Q: The target is the regulatory protein RecX from Chlamydiia: MNIEIIDNKGFSEIWVDGELWKEFHRRLYKNYLREILRCQSKKELRDLLLRADVKIARGVVYKLLALKGYLKSELRAKLKRYKIAIEAIEKILDECEKLGYLDDQREGKLFIARQKRRGLGPQMIAYKLQQKAPELKEMVRERVTDEEQRETIKKWIEKKTKKDDINDIKVKERLYRFLRGKGFDDHLIRQELFTP

The starting minibinder is: GLEMLNAILDAIANDFAEELTLAAPGPLSKEEKEANKRKFKAIAEEAKKEIVKGGEYKTMSPAEVFRLSYRTVTKLAQ

In silico complex, binder last:
Amino acid sequence: MNIEIIDNKGFSEIWVDGELWKEFHRRLYKNYLREILRCQSKKELRDLLLRADVKIARGVVYKLLALKGYLKSELRAKLKRYKIAIEAIEKILDECEKLGYLDDQREGKLFIARQKRRGLGPQMIAYKLQQKAPELKEMVRERVTDEEQRETIKKWIEKKTKKDDINDIKVKERLYRFLRGKGFDDHLIRQELFTP
Amino acid sequence: GLEMLNAILDAIANDFAEELTLAAPGPLSKEEKEANKRKFKAIAEEAKKEIVKGGEYKTMSPAEVFRLSYRTVTKLAQ
Repeated sequence: MNIEIIDNKGFSEIWVDGELWKEFHRRLYKNYLREILRCQSKKELRDLLLRADVKIARGVVYKLLALKGYLKSELRAKLKRYKIAIEAIEKILDECEKLGYLDDQREGKLFIARQKRRGLGPQMIAYKLQQKAPELKEMVRERVTDEEQRETIKKWIEKKTKKDDINDIKVKERLYRFLRGKGFDDHLIRQELFTP
Repeated sequence: GLEMLNAILDAIANDFAEELTLAAPGPLSKEEKEANKRKFKAIAEEAKKEIVKGGEYKTMSPAEVFRLSYRTVTKLAQ
């Protein structure tokens, strides 16, 4: 069995008998290179690489979680960038979730609260959350009420118009497009702009 | 509680010891690996004393206790 390691800009490749077996982030796997080159069989190499991926994934996740909370999808994406095998990624994410280090329900609630404070409506919040954790999008509907939307719409109107020109139809049309872009419900925007 | 804190610190100490062992320029002996484990076990015990003295861990979630524990071990390891 012939094992070759080939370097590319920040990533290295493990080739076994002329076939690409694995890409790895060079800095994270530096300490496994000698063991990799000493493997006598494909089974031994496969087992070593999985064990390394699990240990590296745990260390990376621990460092990240020491800084702040994360959604599982966010950590999964970060670990994939380091070329860690999906089996190792899912093992560590499941381990952390079972121990309570990850809590997507809690992190989803915090994400929605942050987007509300940034003045976004539920349609934009759901759009952003769909990209991170699609399984949590129903939470947006439950946690952003019509009354909260009306309050935020009123704050935007006040902030964007400090003068008497709020009665100008061109101003109302501009605000309508702005508020639609923020993701508020159409009927609530119309209530605040076009009903006395 | 205290059992959760002990488990968390144990996991963190093992992770630090493994990383130190793997940072070596070549293979470490069994005794050298055990020395690394003892080093971080001692640091984790010191971290435990600080965290218990503060008392706030009693009302924290596991994620919060993990974060506090990791930061404390990191500080003491410097």

A: All structures and outcomes here are computed predictions, and none has been tested in the laboratory.

Q: What happens with tyrosine in place of Ile8, in the binder's first helix?

A: The mutant is far less likely to bind than the starting design, by the model. Ile8 rests against the target's Tyr101, and there may be no room there for a larger, rigid ring. The mutant cannot be placed reliably on the target, so crowding is only an inference.

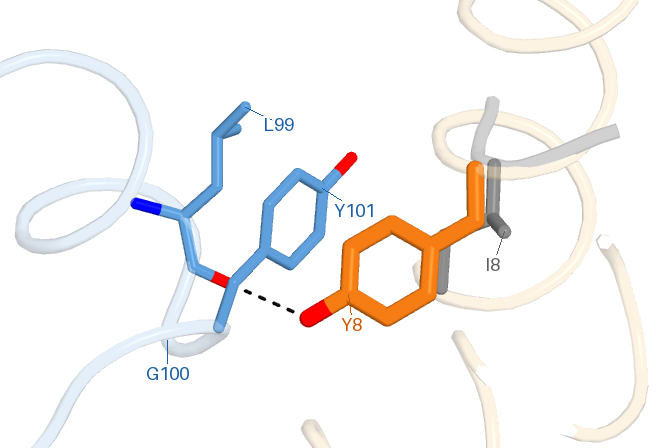
Tyrosine (orange) in place of Ile8 (gray), with target residues Leu99, Gly100 and Tyr101 in blue. These views use one predicted model apiece and draw its polar contacts as dashes; some don't hold up in repeat predictions, and the text doesn't count them.

Q: What about leucine in place of Glu18, tyrosine in place of Leu22, phenylalanine in place of Tyr70 and glutamate in place of Arg71?

A: This mutant underperforms in silico, and its position is uncertain. Leucine cannot keep Glu18's salt bridge to target Lys55, and glutamate cannot donate Arg71's hydrogen bonds to the backbone of target Ala66 and Leu67. Either loss could matter, but the four mutations come together.

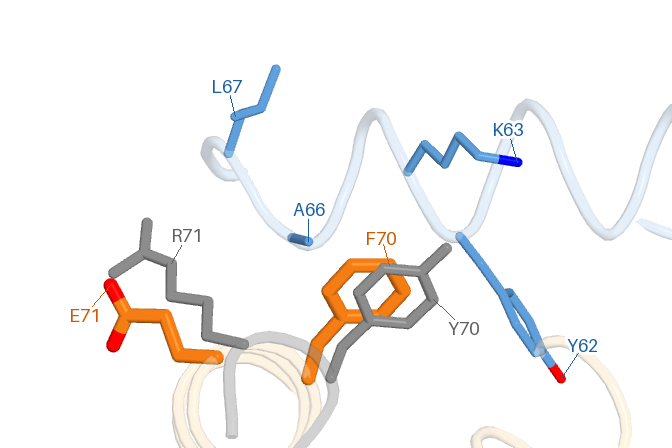
Phenylalanine in place of Tyr70 and glutamate in place of Arg71, with target Tyr62, Lys63, Ala66 and Leu67.

Q: And glutamate in place of Leu22, in the first helix?

A: Predicted binding is about the same, so the starting design stays. Leucine lies against target Tyr32, whereas glutamate hydrogen-bonds to it, and a backbone hydrogen bond to target Asn31 persists. The polar contact may make up for the lost packing.

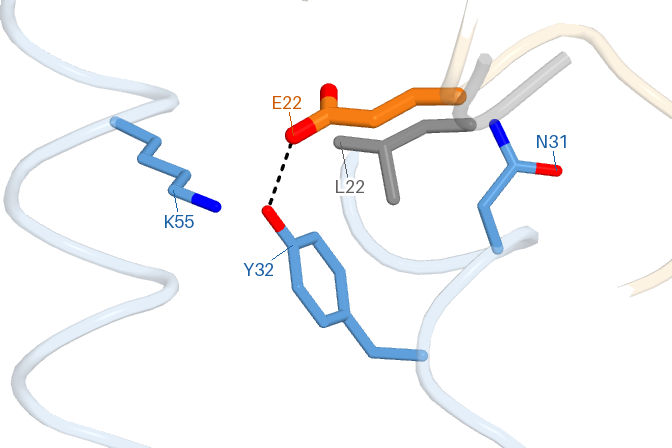
Glutamate in place of Leu22, with target Asn31, Tyr32 and Lys55.

Q: How does leucine in place of Arg71, in the third helix, fare?

A: It performs about equally in silico and is not kept. Arginine's hydrogen bonds to the backbone of target Ala66 and Leu67 give way to a faint contact with Ala66, which suggests those bonds are dispensable.

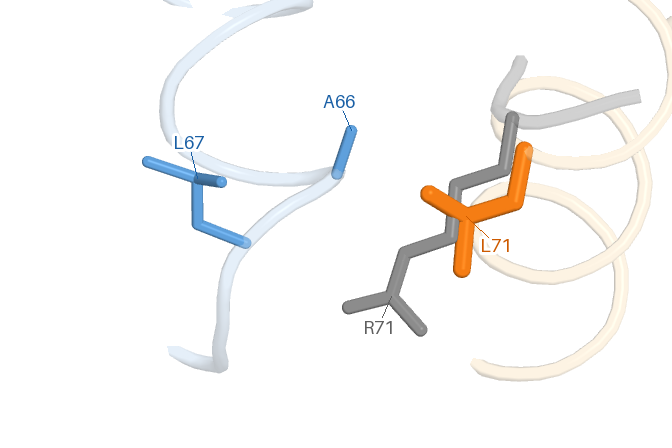
Leucine in place of Arg71, with target Ala66 and Leu67.

Q: What about phenylalanine in place of Tyr70 by itself?

A: By the model, binding is about as likely as before, and tyrosine stays. Both rings sit against target Tyr62, Lys63 and Ala66, so the hydroxyl seems to add little. Elsewhere, target Lys55 trades its salt bridge with binder Glu18 for bridges with Asp15 and Glu19, and Glu19 loses its bridge to target Lys63.

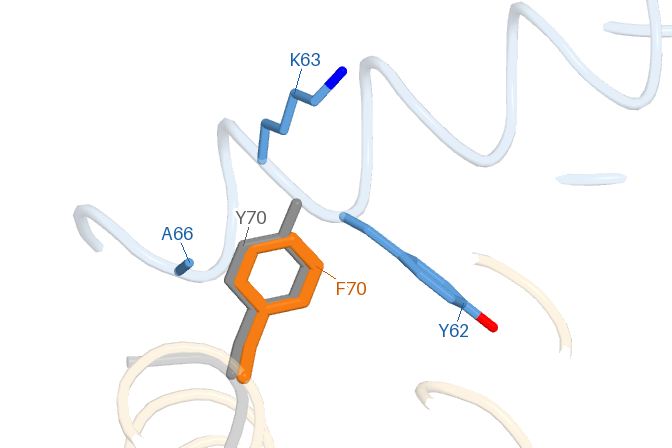
Phenylalanine in place of Tyr70, with target Tyr62, Lys63 and Ala66.

Q: What comes of methionine in place of Asp15, asparagine in place of Ala63, leucine in place of Arg67 and valine in place of Tyr70?

A: The mutant is predicted to bind far more weakly, with no dependable placement. Leucine cannot reproduce Arg67's hydrogen bond to the backbone of target Leu65, and valine offers much less surface than Tyr70's ring. Both are plausible causes, though neither is isolated.

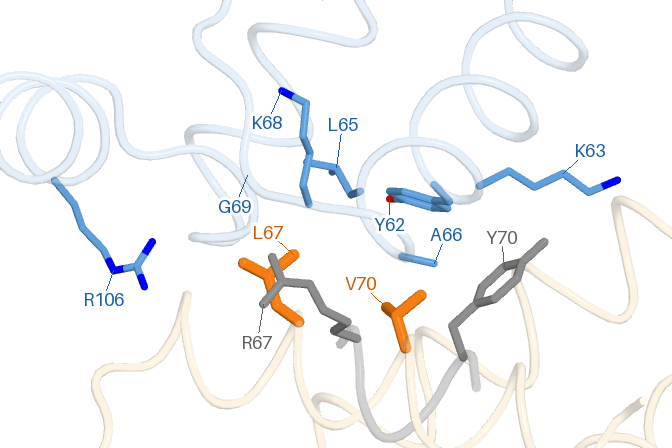
Leucine in place of Arg67 and valine in place of Tyr70, with target Tyr62, Leu65, Ala66 and Lys68.

Q: And glycine in place of the binder's Pro62, at the start of the third helix?

A: Predicted binding hardly changes, and the mutation is dropped. Glycine only grazes target Gly100, where proline made closer contact, but binder Ala63 gains a hydrogen bond from its backbone to that of Gly100, perhaps compensating.

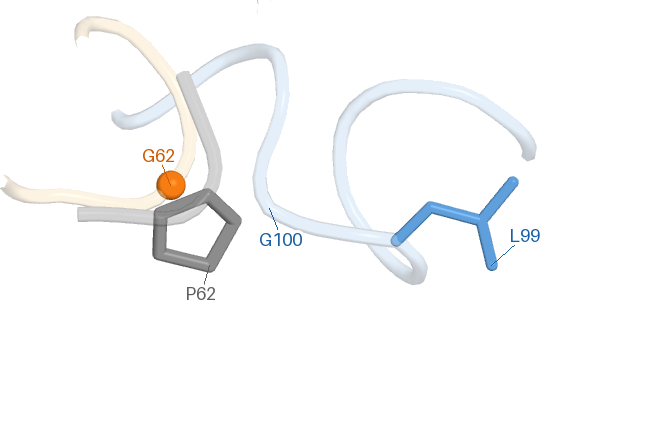
Glycine in place of Pro62, with target Leu99 and Gly100.

Q: What does tryptophan in place of Phe66, in the same helix, do?

A: It underperforms by a wide margin in silico. Phe66 nestles among target Tyr62, Leu65 and Tyr101, a space that may be too tight for a double ring. No trustworthy arrangement emerges for the mutant to confirm that.

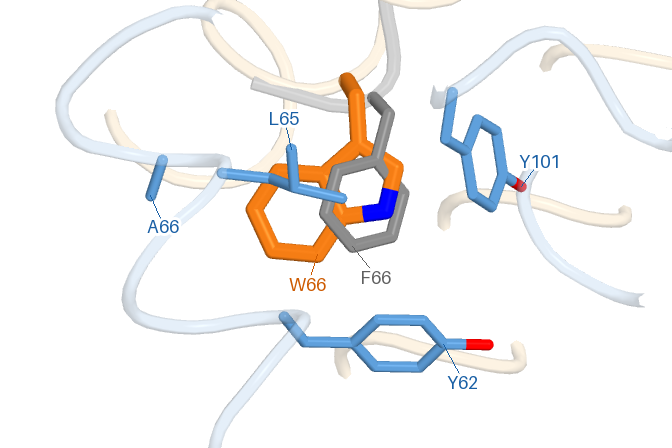
Tryptophan in place of Phe66, with target Tyr62, Leu65, Ala66 and Tyr101.

Q: How about histidine in place of Asp15, phenylalanine in place of Glu64, asparagine in place of Arg67 and tyrosine in place of Arg71?

A: Binding is much less likely, by the model, and the new contacts are uncertain. Phenylalanine cannot form Glu64's salt bridge with target Arg106, and asparagine may be too short to follow Arg67 along target Leu65, Ala66 and Lys68. Each mutation's share is unknown.

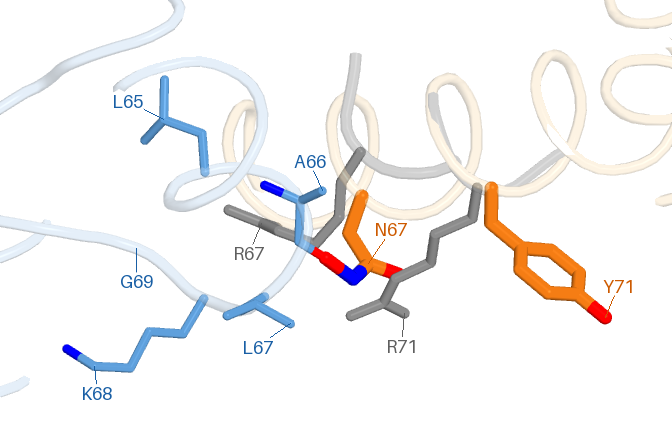
Asparagine in place of Arg67 and tyrosine in place of Arg71, with target Leu65 through Gly69.

Q: And arginine in place of Pro62, valine in place of Ala63, leucine in place of Phe66 and tyrosine in place of Arg71?

A: This mutant is predicted to bind much more weakly and finds no convincing position. The first three original residues together cover target Gly100 and Tyr101. Added bulk there or the loss of Phe66's ring could spoil the fit.

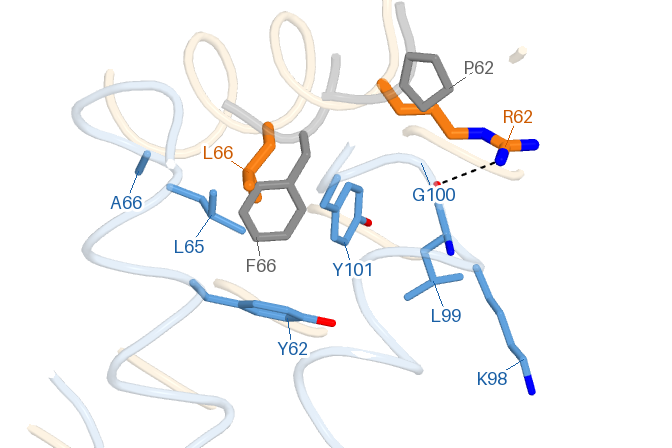
Leucine in place of Phe66 and arginine in place of Pro62, with target Tyr62, Leu65, Gly100 and Tyr101.

Q: What about lysine in place of Glu3, early in the first helix?

A: The two designs are about level in silico, so glutamate stays. Neither side chain makes steady contact with the target, which probably explains why reversing the charge matters little.

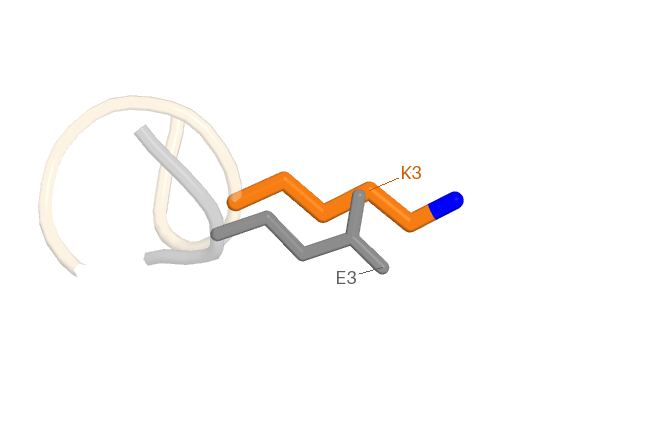
Lysine in place of Glu3, with no target residue near enough to show.

Q: How does asparagine in place of Ala11, further along that helix, fare?

A: It is predicted to bind far more tightly and becomes the best design so far. Alanine only brushes target Tyr62, while asparagine's longer, polar side chain hydrogen-bonds to target Tyr101. A backbone hydrogen bond also forms between binder Ala63 and target Gly100, so both helices may now be better anchored to this target loop.

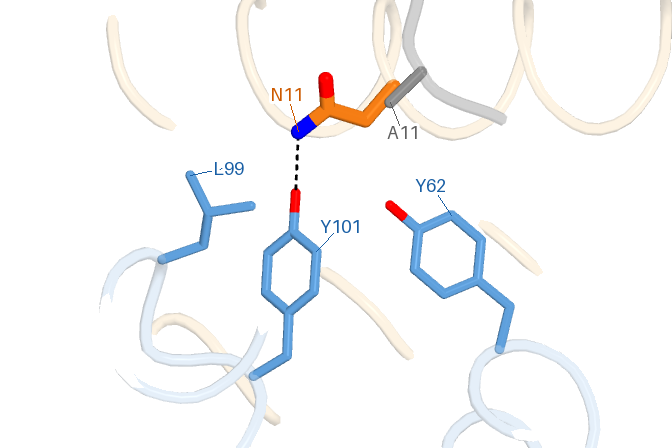
Asparagine in place of Ala11, with target Tyr62, Leu99 and Tyr101.

Q: On that design, what about isoleucine in place of Asn11, glutamine in place of Glu18, leucine in place of Pro27 and isoleucine in place of Tyr70?

A: The mutant greatly underperforms in silico and cannot be positioned with confidence. It gives up Asn11's hydrogen-bonding amide, the charge that pairs Glu18 with target Lys55, and Tyr70's ring, any of which may contribute. Pro27, in a loop, had only slight contact with target Arg34.

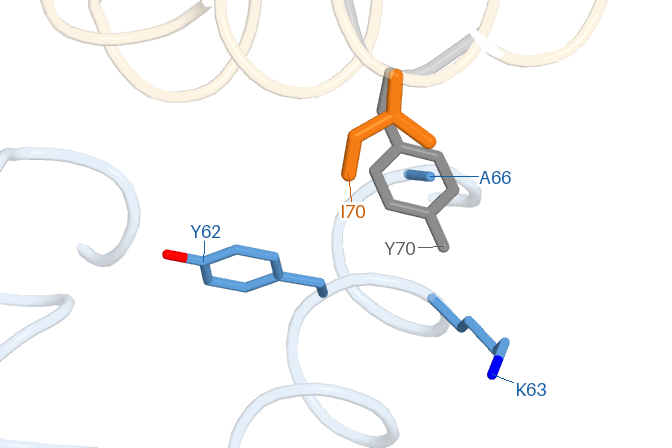
Isoleucine in place of Tyr70, overlaid on the earlier design's pose, with target Tyr62, Lys63 and Ala66.

Q: And asparagine in place of Asp15, a helical turn from Asn11?

A: By the model, this mutant is more likely to bind, making it the best design so far, with Asn11 retained. The mutation removes a negative charge while keeping a similar shape. Both residues lie against target Tyr62, so the contacts do not explain the gain.

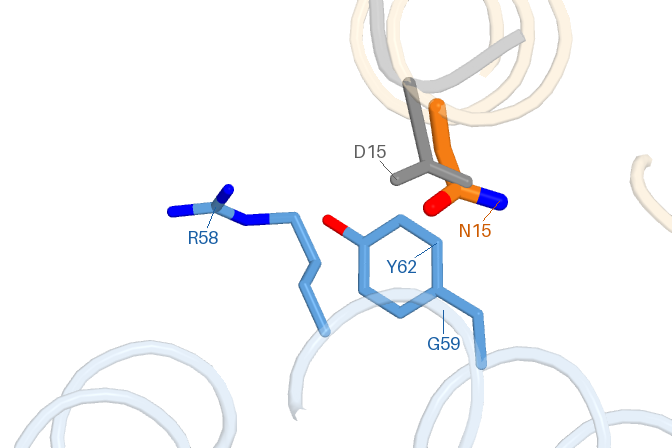
Asparagine in place of Asp15, with target Arg58, Gly59 and Tyr62.

Q: What happens with phenylalanine in place of Asn15, glutamate in place of Leu20, alanine in place of Pro62 and serine in place of Ala63?

A: The mutant outperforms the best design so far in silico, and all four mutations carry forward. Phe15 reaches target Arg58 and Gly59 as well as Tyr62. Binder Ala62 and Ser63 keep their predecessors' contacts, and position 20 has no steady contact either way. Binder Arg67 gains a hydrogen bond to the backbone of target Lys68, and Glu64 settles against target Arg106, while Leu22 loses its bond to target Asn31. The ring's broader packing is a plausible reason, but it is not tested alone.

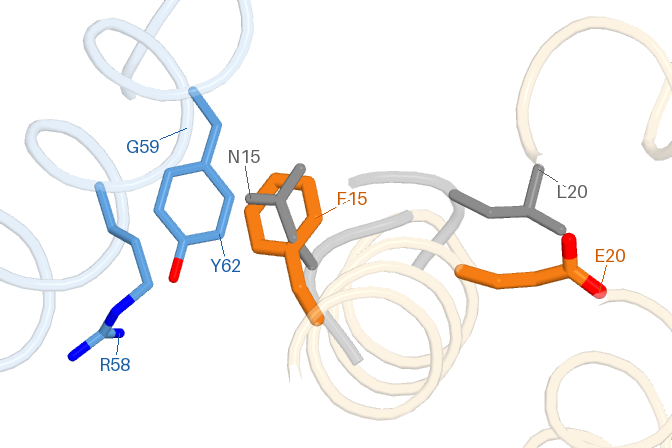
Phenylalanine in place of Asn15 and glutamate in place of Leu20, with target Arg58, Gly59 and Tyr62.

Q: What about tryptophan in place of Gly26, in a binder loop?

A: Predicted binding is essentially unchanged, so glycine stays. Despite its size, tryptophan only skims target Arg34, just as glycine does.

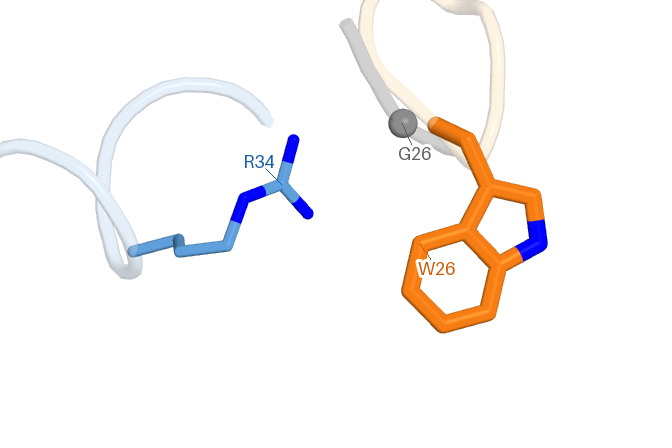
Tryptophan in place of Gly26, with target Arg34.

Q: Which design is best overall?

A: The one carrying Asn11, Phe15, Glu20, Ala62 and Ser63, which has a confidently modelled interface and is predicted to bind far more tightly than the start: GLEMLNAILDNIANFFAEEETLAAPGPLSKEEKEANKRKFKAIAEEAKKEIVKGGEYKTMSASEVFRLSYRTVTKLAQ

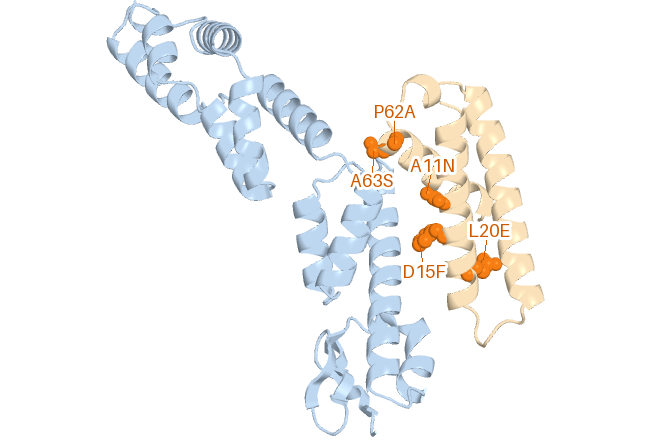
The final complex, with the target pale blue, the binder pale orange and side chains that differ from the start as orange spheres.

Q: What does this target want from a binder?

A: The predictions favor a close fit around the target's Tyr62 and Tyr101. On the binder's first helix, that means isoleucine at 8, a hydrogen-bonding asparagine at 11, and asparagine or phenylalanine at 15, the latter supported only in combination. On the third helix, they favor phenylalanine at 66, tyrosine or phenylalanine at 70, and small residues at 62 and 63 beside target Gly100.

Around this core, binder Glu18 and Glu64 pair with target Lys55 and Arg106, and binder Arg67 hydrogen-bonds to the target's backbone. These three seem worth keeping, though none is mutated alone. Binder positions 3, 22, 26 and 71 tolerate the single mutations tried. The predictions argue against bulkier aromatic residues at 8 and 66, and against removing several established contacts at once.